Target: mannitol-specific phosphotransferase enzyme IIA component from Bacillota, possibly a single domain of it.

Target sequence: MAFFRKKKQKEDPKNRILDVKNIRTGCRAADSDEAIMSVGHMLLDAGYIDEGYIQGMLNRDHSLTTYIGNDIAIPHGEYEVKDCVKQTGLAIQIYPEGIPWASGRVRVVIGIAATTDEHVTILQNIAEKLGDMDVVEQVVQGSPEFIHSVMTGDAA

Starting minibinder: QRAIRKLFRAVVFARRIIKQVEYMIKAIIKKIDDDDDDDDDDDELRPLRKAKRVLKRLLRRLRRLQRALARLLQ

Structure prediction before any mutation:
Amino acid sequence: MAFFRKKKQKEDPKNRILDVKNIRTGCRAADSDEAIMSVGHMLLDAGYIDEGYIQGMLNRDHSLTTYIGNDIAIPHGEYEVKDCVKQTGLAIQIYPEGIPWASGRVRVVIGIAATTDEHVTILQNIAEKLGDMDVVEQVVQGSPEFIHSVMTGDAA
Amino acid sequence: QRAIRKLFRAVVFARRIIKQVEYMIKAIIKKIDDDDDDDDDDDELRPLRKAKRVLKRLLRRLRRLQRALARLLQ
Repeated sequence: MAFFRKKKQKEDPKNRILDVKNIRTGCRAADSDEAIMSVGHMLLDAGYIDEGYIQGMLNRDHSLTTYIGNDIAIPHGEYEVKDCVKQTGLAIQIYPEGIPWASGRVRVVIGIAATTDEHVTILQNIAEKLGDMDVVEQVVQGSPEFIHSVMTGDAA
Repeated sequence: QRAIRKLFRAVVFARRIIKQVEYMIKAIIKKIDDDDDDDDDDDELRPLRKAKRVLKRLLRRLRRLQRALARLLQ
């Protein structure tokens, strides 16, 4: 190669942890526990967790709600199940009709499988991307591809 | 009025994110305290240090939002 080489672009960590195939729209659930189990099974099917993590997600939400306002919940496993994380990754489910969740209503469920180091970085990103309710409304109405672009910083 | 409502929501959301990080810090500290082994390894101390750094950045952001809101209300 004498002219120039295409260099492999360094992958943004946020792009590595969210695959568009792990974003599902049109979801329905009767309550928060059903949604947590559903998004937990997405994490399991993606290979990010061992099954024991899902009970840890339920325990964590029951200890201190993972509802964070702006129609968003961030279910993730309690510290005691951190060893069930095989790979850091996210799954996102959109509930257009909403789910009663703690003191509010959730339409965006972000399931988080993360080591402790990466988990706080994911929270920072969520705070930056979804702190504006106008953006959350766009996410609720958006395609999986649009939602992916919002979360990875390449919002359309 | 729209700007005030939007900034108020941003403050509330920032506070809720901070609460999640504080909960994580408490959980890490509890695990360290429950471990009778005095071997402080990087598996626990490094995540704790990172969580505290993130908390500090989030608190600075919250204070900026609160000052901005206060200016709009004056």

All structures and binding outcomes here are computed predictions, not laboratory measurements.

## Trial 1

Q: What does I17->V + V54->I do to the starting binder, the first reference?

A: It is predicted to improve binding, and becomes the reference. V17, in the binder's first helix, keeps target A127 and adds L123, while I54, in the second, retains V120 and Q124. Binder Q20 and M24 also reach L123, suggesting a snugger nonpolar fit, though neither replacement is tested alone.

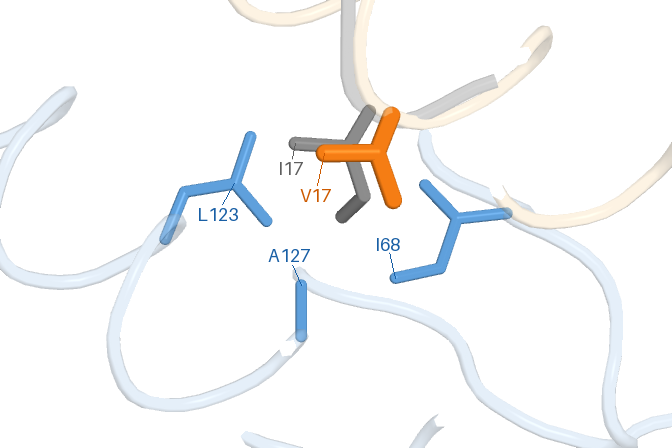
I17->V near target I68, L123 and A127, with the old side chain gray, the new one orange and target residues blue. Dashes in these pictures mark polar contacts in a single prediction; only those that persist from model to model count as bonds in the text.

## Trial 2

Q: How does K19->L + Q20->F in the first helix fare?

A: The result is a poorer predicted binder. Position 19 has little target contact either way. Q20 hydrogen-bonds to target R60 and the T65 backbone; phenylalanine adds contact with T66 and H76 but cannot make those bonds, a possible cost.

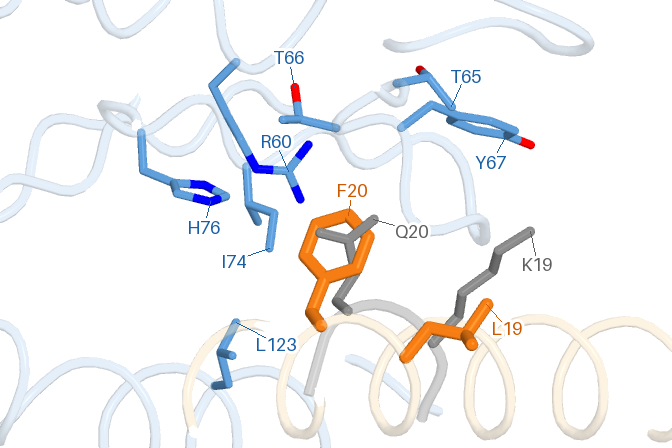
Q20->F + K19->L, with target R60, T65, T66, H76 and their neighbors.

## Trial 3

Q: What follows from F13->V + K19->A, both in the first helix?

A: Predicted binding is about unchanged, so the reference stays. V13 keeps target G69, N70, A127 and G131 but gives up I68, I72 and L130. Position 19 still only grazes target L64. Neither long side chain seems essential.

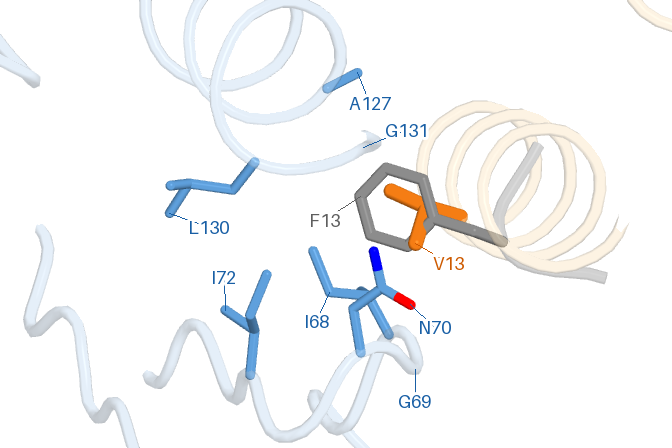
F13->V among target I68, G69, N70, I72, A127, L130 and G131.

## Trial 4

Q: What about A27->Y + A51->I, one in each helix?

A: This design is far less likely to bind, by the model. Y27 rests against target Y79 and hydrogen-bonds to E80, while position 51 extends from target V120 to T116 and D117. Binder Q20 and M24 lose L123, however, so the added bulk may lever the binder out of place.

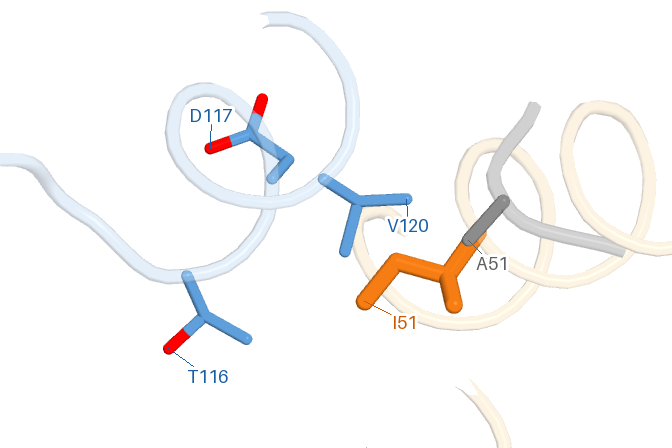
A51->I beside target T116, D117 and V120.

## Trial 5

Q: How does the first helix respond to R9->Q + Q20->M?

A: Predicted binding holds about level. Q9 only brushes target N70 and M133, where arginine lay against M133. M20 loses the hydrogen bonds to target R60 and T65 but keeps I68, I74 and L123 and adds T66. Those bonds thus appear dispensable when a flexible chain fills the space.

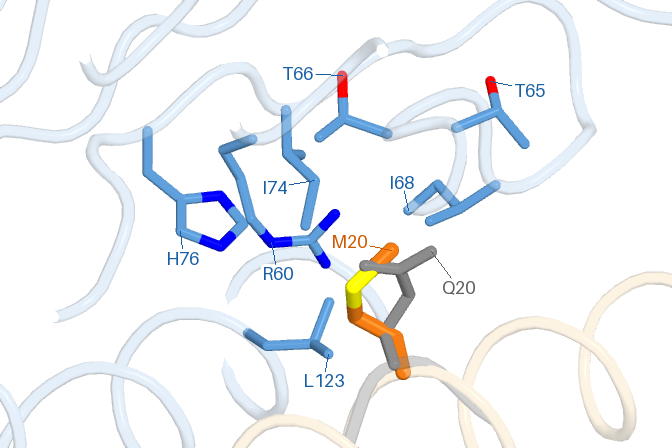
Q20->M near target R60, T65, T66, I68, I74 and L123.

## Trial 6

Q: What is the effect of I28->E + K50->R?

A: The pair is predicted to impair binding severely. First-helix E28 touches target T116 as isoleucine did, and second-helix R50 meets D117 where lysine grazed T121. Binder K31 loses contact with D117. An acid so near that target aspartate may be unfavorable, but the replacements are not separated.

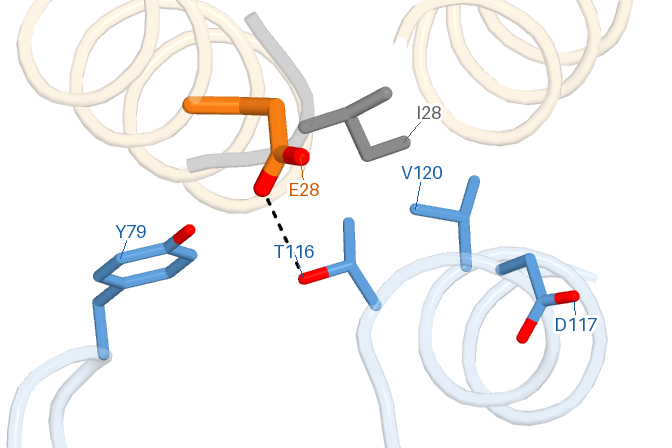
I28->E with target Y79, T116, D117 and V120.

## Trial 7

Q: Where does F13->E + I54->V lead?

A: To a poorer predicted binder. E13 retains only target N70, abandoning the nonpolar patch around I68, I72 and L130, which probably suits a charge badly. V54 keeps target V120 and Q124, but reverses a replacement from trial 1 and may share the blame.

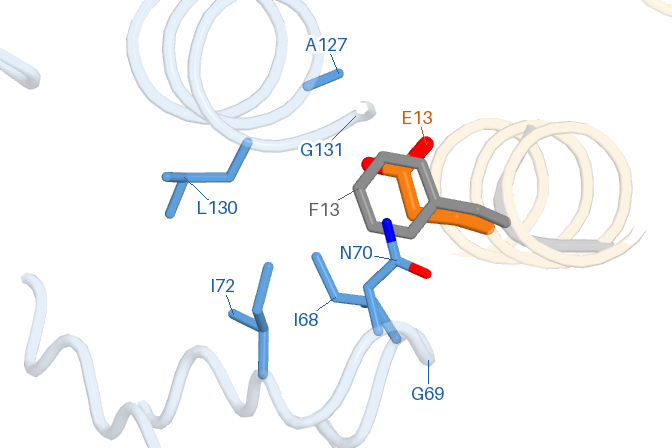
F13->E near target I68, N70, I72, L130 and neighboring residues.

## Trial 8

Q: How does K6->R + F13->M compare with the reference?

A: It is about as likely to bind, by the model. R6, early in the first helix, preserves the salt bridges to target D132 and D134. M13 lies against target I68, I72, I126 and L130. Each replacement conserves the original chemistry, which plausibly explains the tie.

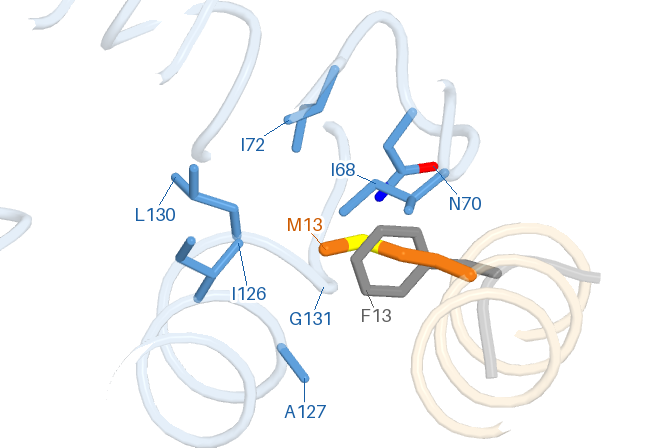
F13->M beside target I68, N70, I72, I126 and L130.

## Trial 9

Q: What comes of R2->W + M24->F in the first helix?

A: Predicted binding hardly moves. W2 forfeits the salt bridge to target D134 and finds no lasting partner. F24 keeps target H119 and V120 while trading L123 for Y79 and T116. A loss and a gain may cancel, or both may be minor.

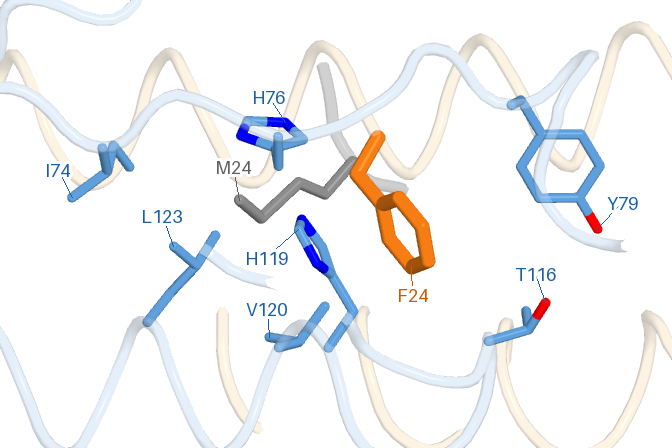
M24->F among target Y79, T116, H119, V120 and L123.

## Trial 10

Q: What happens with D34->I + P47->R?

A: The design is a much poorer predicted binder. I34, late in the first helix, loses aspartate's hydrogen bond to target Y79. Second-helix R47 forms a salt bridge with target D117, but binder K31 loses its own. The new bridge may merely displace the old while the hold on Y79 loosens.

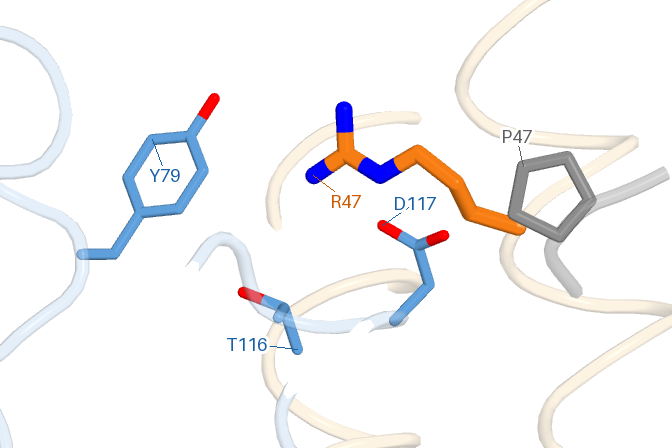
P47->R near target Y79, T116 and D117.

## Trial 11

Q: How does R9->S + D34->Y turn out?

A: It is predicted to impair binding. S9 exchanges contact with target M133 for a hydrogen bond to N70, and Y34 no longer engages target Y79. Both trials that remove D34 fare badly, hinting that it matters in this reference, although each includes another replacement.

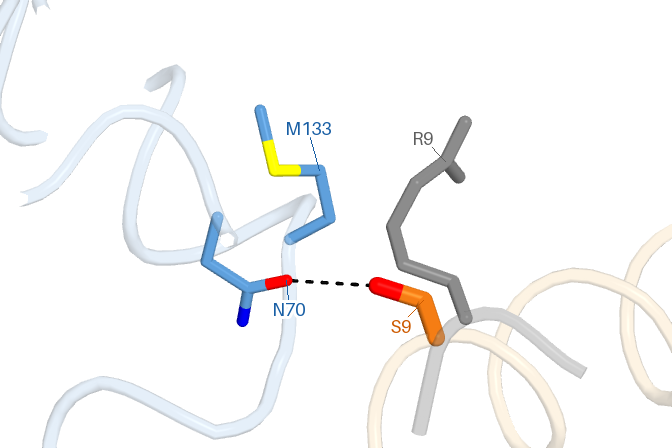
R9->S with target N70 and M133.

## Trial 12

Q: What does the model make of K6->Y + A51->K?

A: The design is much less likely to bind, by the model. Y6 hydrogen-bonds to target D134 but loses the salt bridges there and at D132. K51 touches target T116 instead of V120, and binder V17 leaves L123 and A127. As in trial 4, a larger residue 51 may disturb the seating.

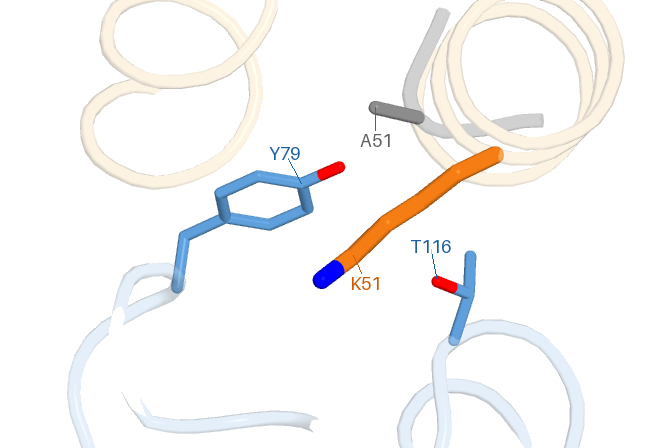
A51->K near target Y79 and T116, with the old binder laid onto the new pose.

## Trial 13

Q: What does F13->V + M24->F do?

A: It gives a better predicted binder, which becomes the reference. V13 sits against target G69, N70 and G131, and F24 spans Y79, T116, H119 and V120. Binder R16 gains a hydrogen bond to the target's Y67 backbone, and V17 reaches I68. Each replacement appeared earlier in a neutral pair; together, they may let the first helix settle more closely.

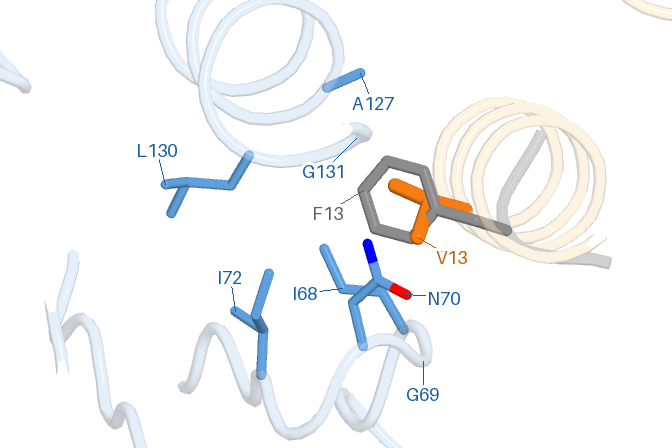
F13->V with target G69, N70, G131 and the surrounding patch.

## Trial 14

Q: How does K31->A + E44->M affect this reference?

A: Predicted binding stays much the same. First-helix A31 touches target Y79 as lysine did, and second-helix position 44 remains marginal. The salt bridge to target D117 passes from binder R46 to K50. Neither removed charge seems necessary here.

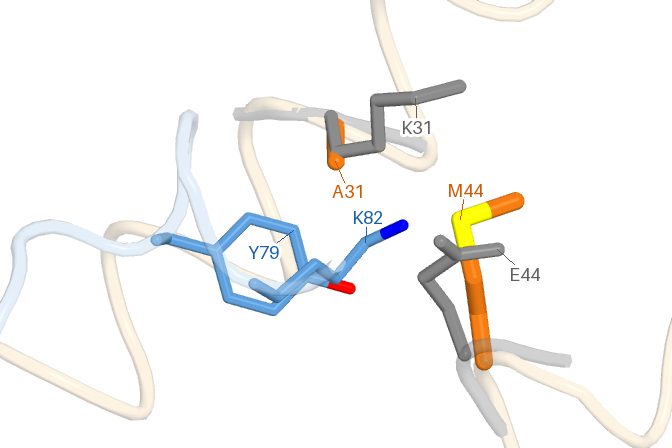
K31->A + E44->M beside target Y79 and K82.

## Trial 15

Q: What results from F24->L + P47->E?

A: A comparable predicted binder. L24 keeps target Y79 and T116 but loses H119 and V120. E47 adds hydrogen bonds to target Y79 and T116 and a salt bridge to K82, perhaps offsetting the reduced packing.

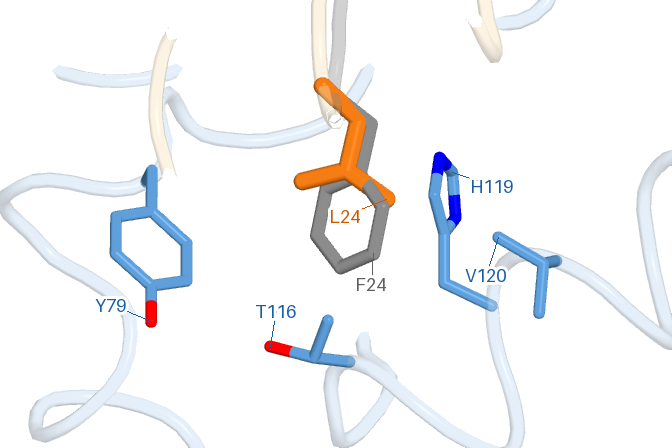
F24->L near target Y79, T116, H119 and V120.

## Trial 16

Q: What is the outcome of R16->N + R57->E?

A: There is no clear change in predicted binding. First-helix N16 hydrogen-bonds to the target backbone at I68 rather than Y67. Second-helix E57 hydrogen-bonds to target Q124, which arginine only skimmed. These polar contacts seem adaptable.

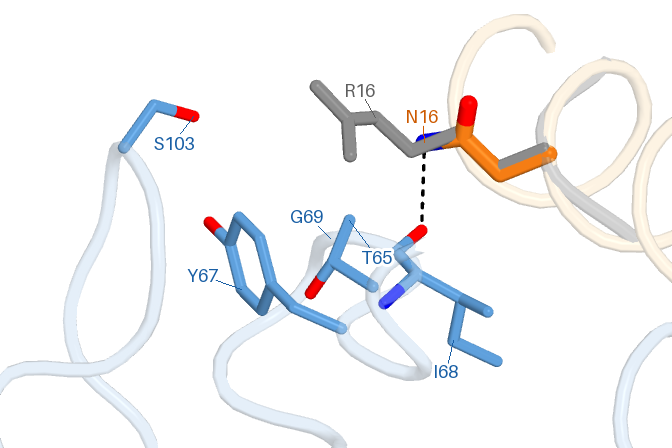
R16->N with target T65, Y67, I68, G69 and S103.

## Trial 17

Q: And E44->M + L72->A, both in the second helix?

A: The design is about equally likely to bind, by the model. M44 now leans on target Y79, apparently to little effect, and position 72 stays clear of the target.

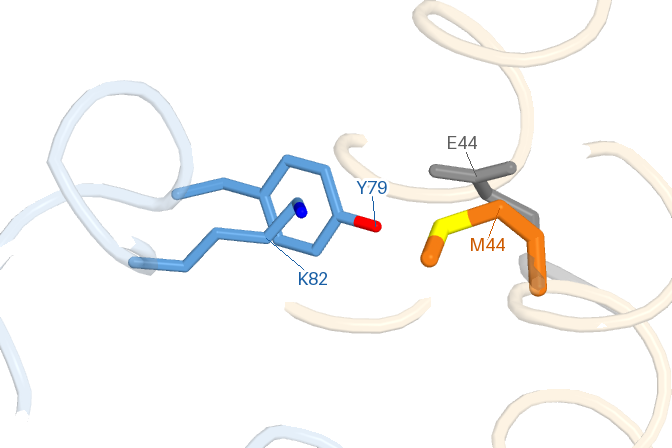
E44->M beside target Y79 and K82.

## Trial 18

Q: How does R9->T + Q20->W perform?

A: It is predicted to impair binding. T9 trades target M133 for a hydrogen bond to N70. W20 touches target R60, L64, T66, I74 and H76 but loses I68 and glutamine's hydrogen bonds. Since methionine was tolerated and phenylalanine also fared poorly, ring bulk is a plausible problem, though T9 may contribute.

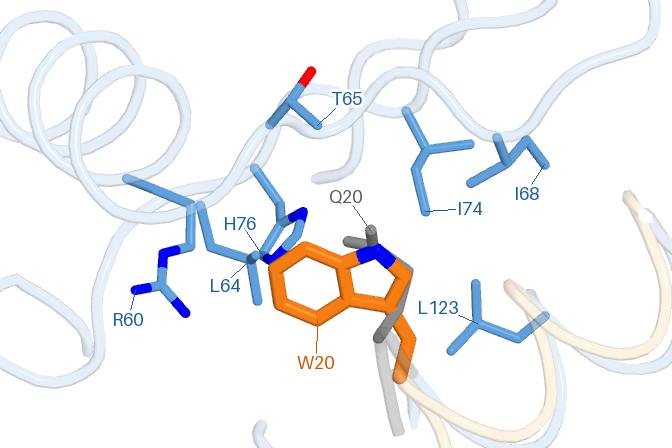
Q20->W among target R60, L64, T65, I68, I74 and H76.

## What the target wants

The best design comes from trial 13. It carries F13->V + I17->V + M24->F + V54->I and is a far better predicted binder than the start.

Final sequence: QRAIRKLFRAVVVARRVIKQVEYFIKAIIKKIDDDDDDDDDDDELRPLRKAKRILKRLLRRLRRLQRALARLLQ

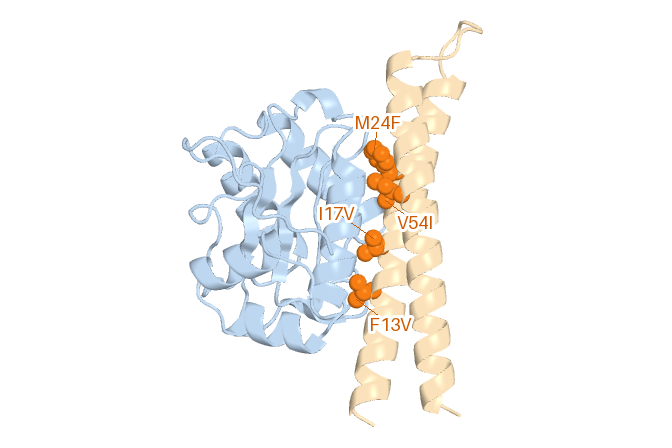
The final complex, target pale blue and binder pale orange, with side chains changed from the start as orange spheres.

The predictions favor a nonpolar face on the binder's first helix: valines at 13, 17 and 21 against target G69, I68, A127, L123 and V120, and phenylalanine at 24 between Y79 and H119. From the second helix, small A51 and branched I54 cover target V120.

Around this core, they favor glutamine or flexible methionine at binder position 20 and a positive side chain at 6, facing target D132 and D134. Binder positions 16, 19, 31, 44, 57 and 72 appear tolerant.

With the caution that all replacements came in pairs, the predictions disfavor aromatic rings at 20, larger residues at 51, acids at 13 or 28, serine or threonine at 9, and nonpolar or aromatic substitutes for D34. The combinations containing Y27, R47 or R50 also fare badly, so new contacts alone do not make a better predicted binder.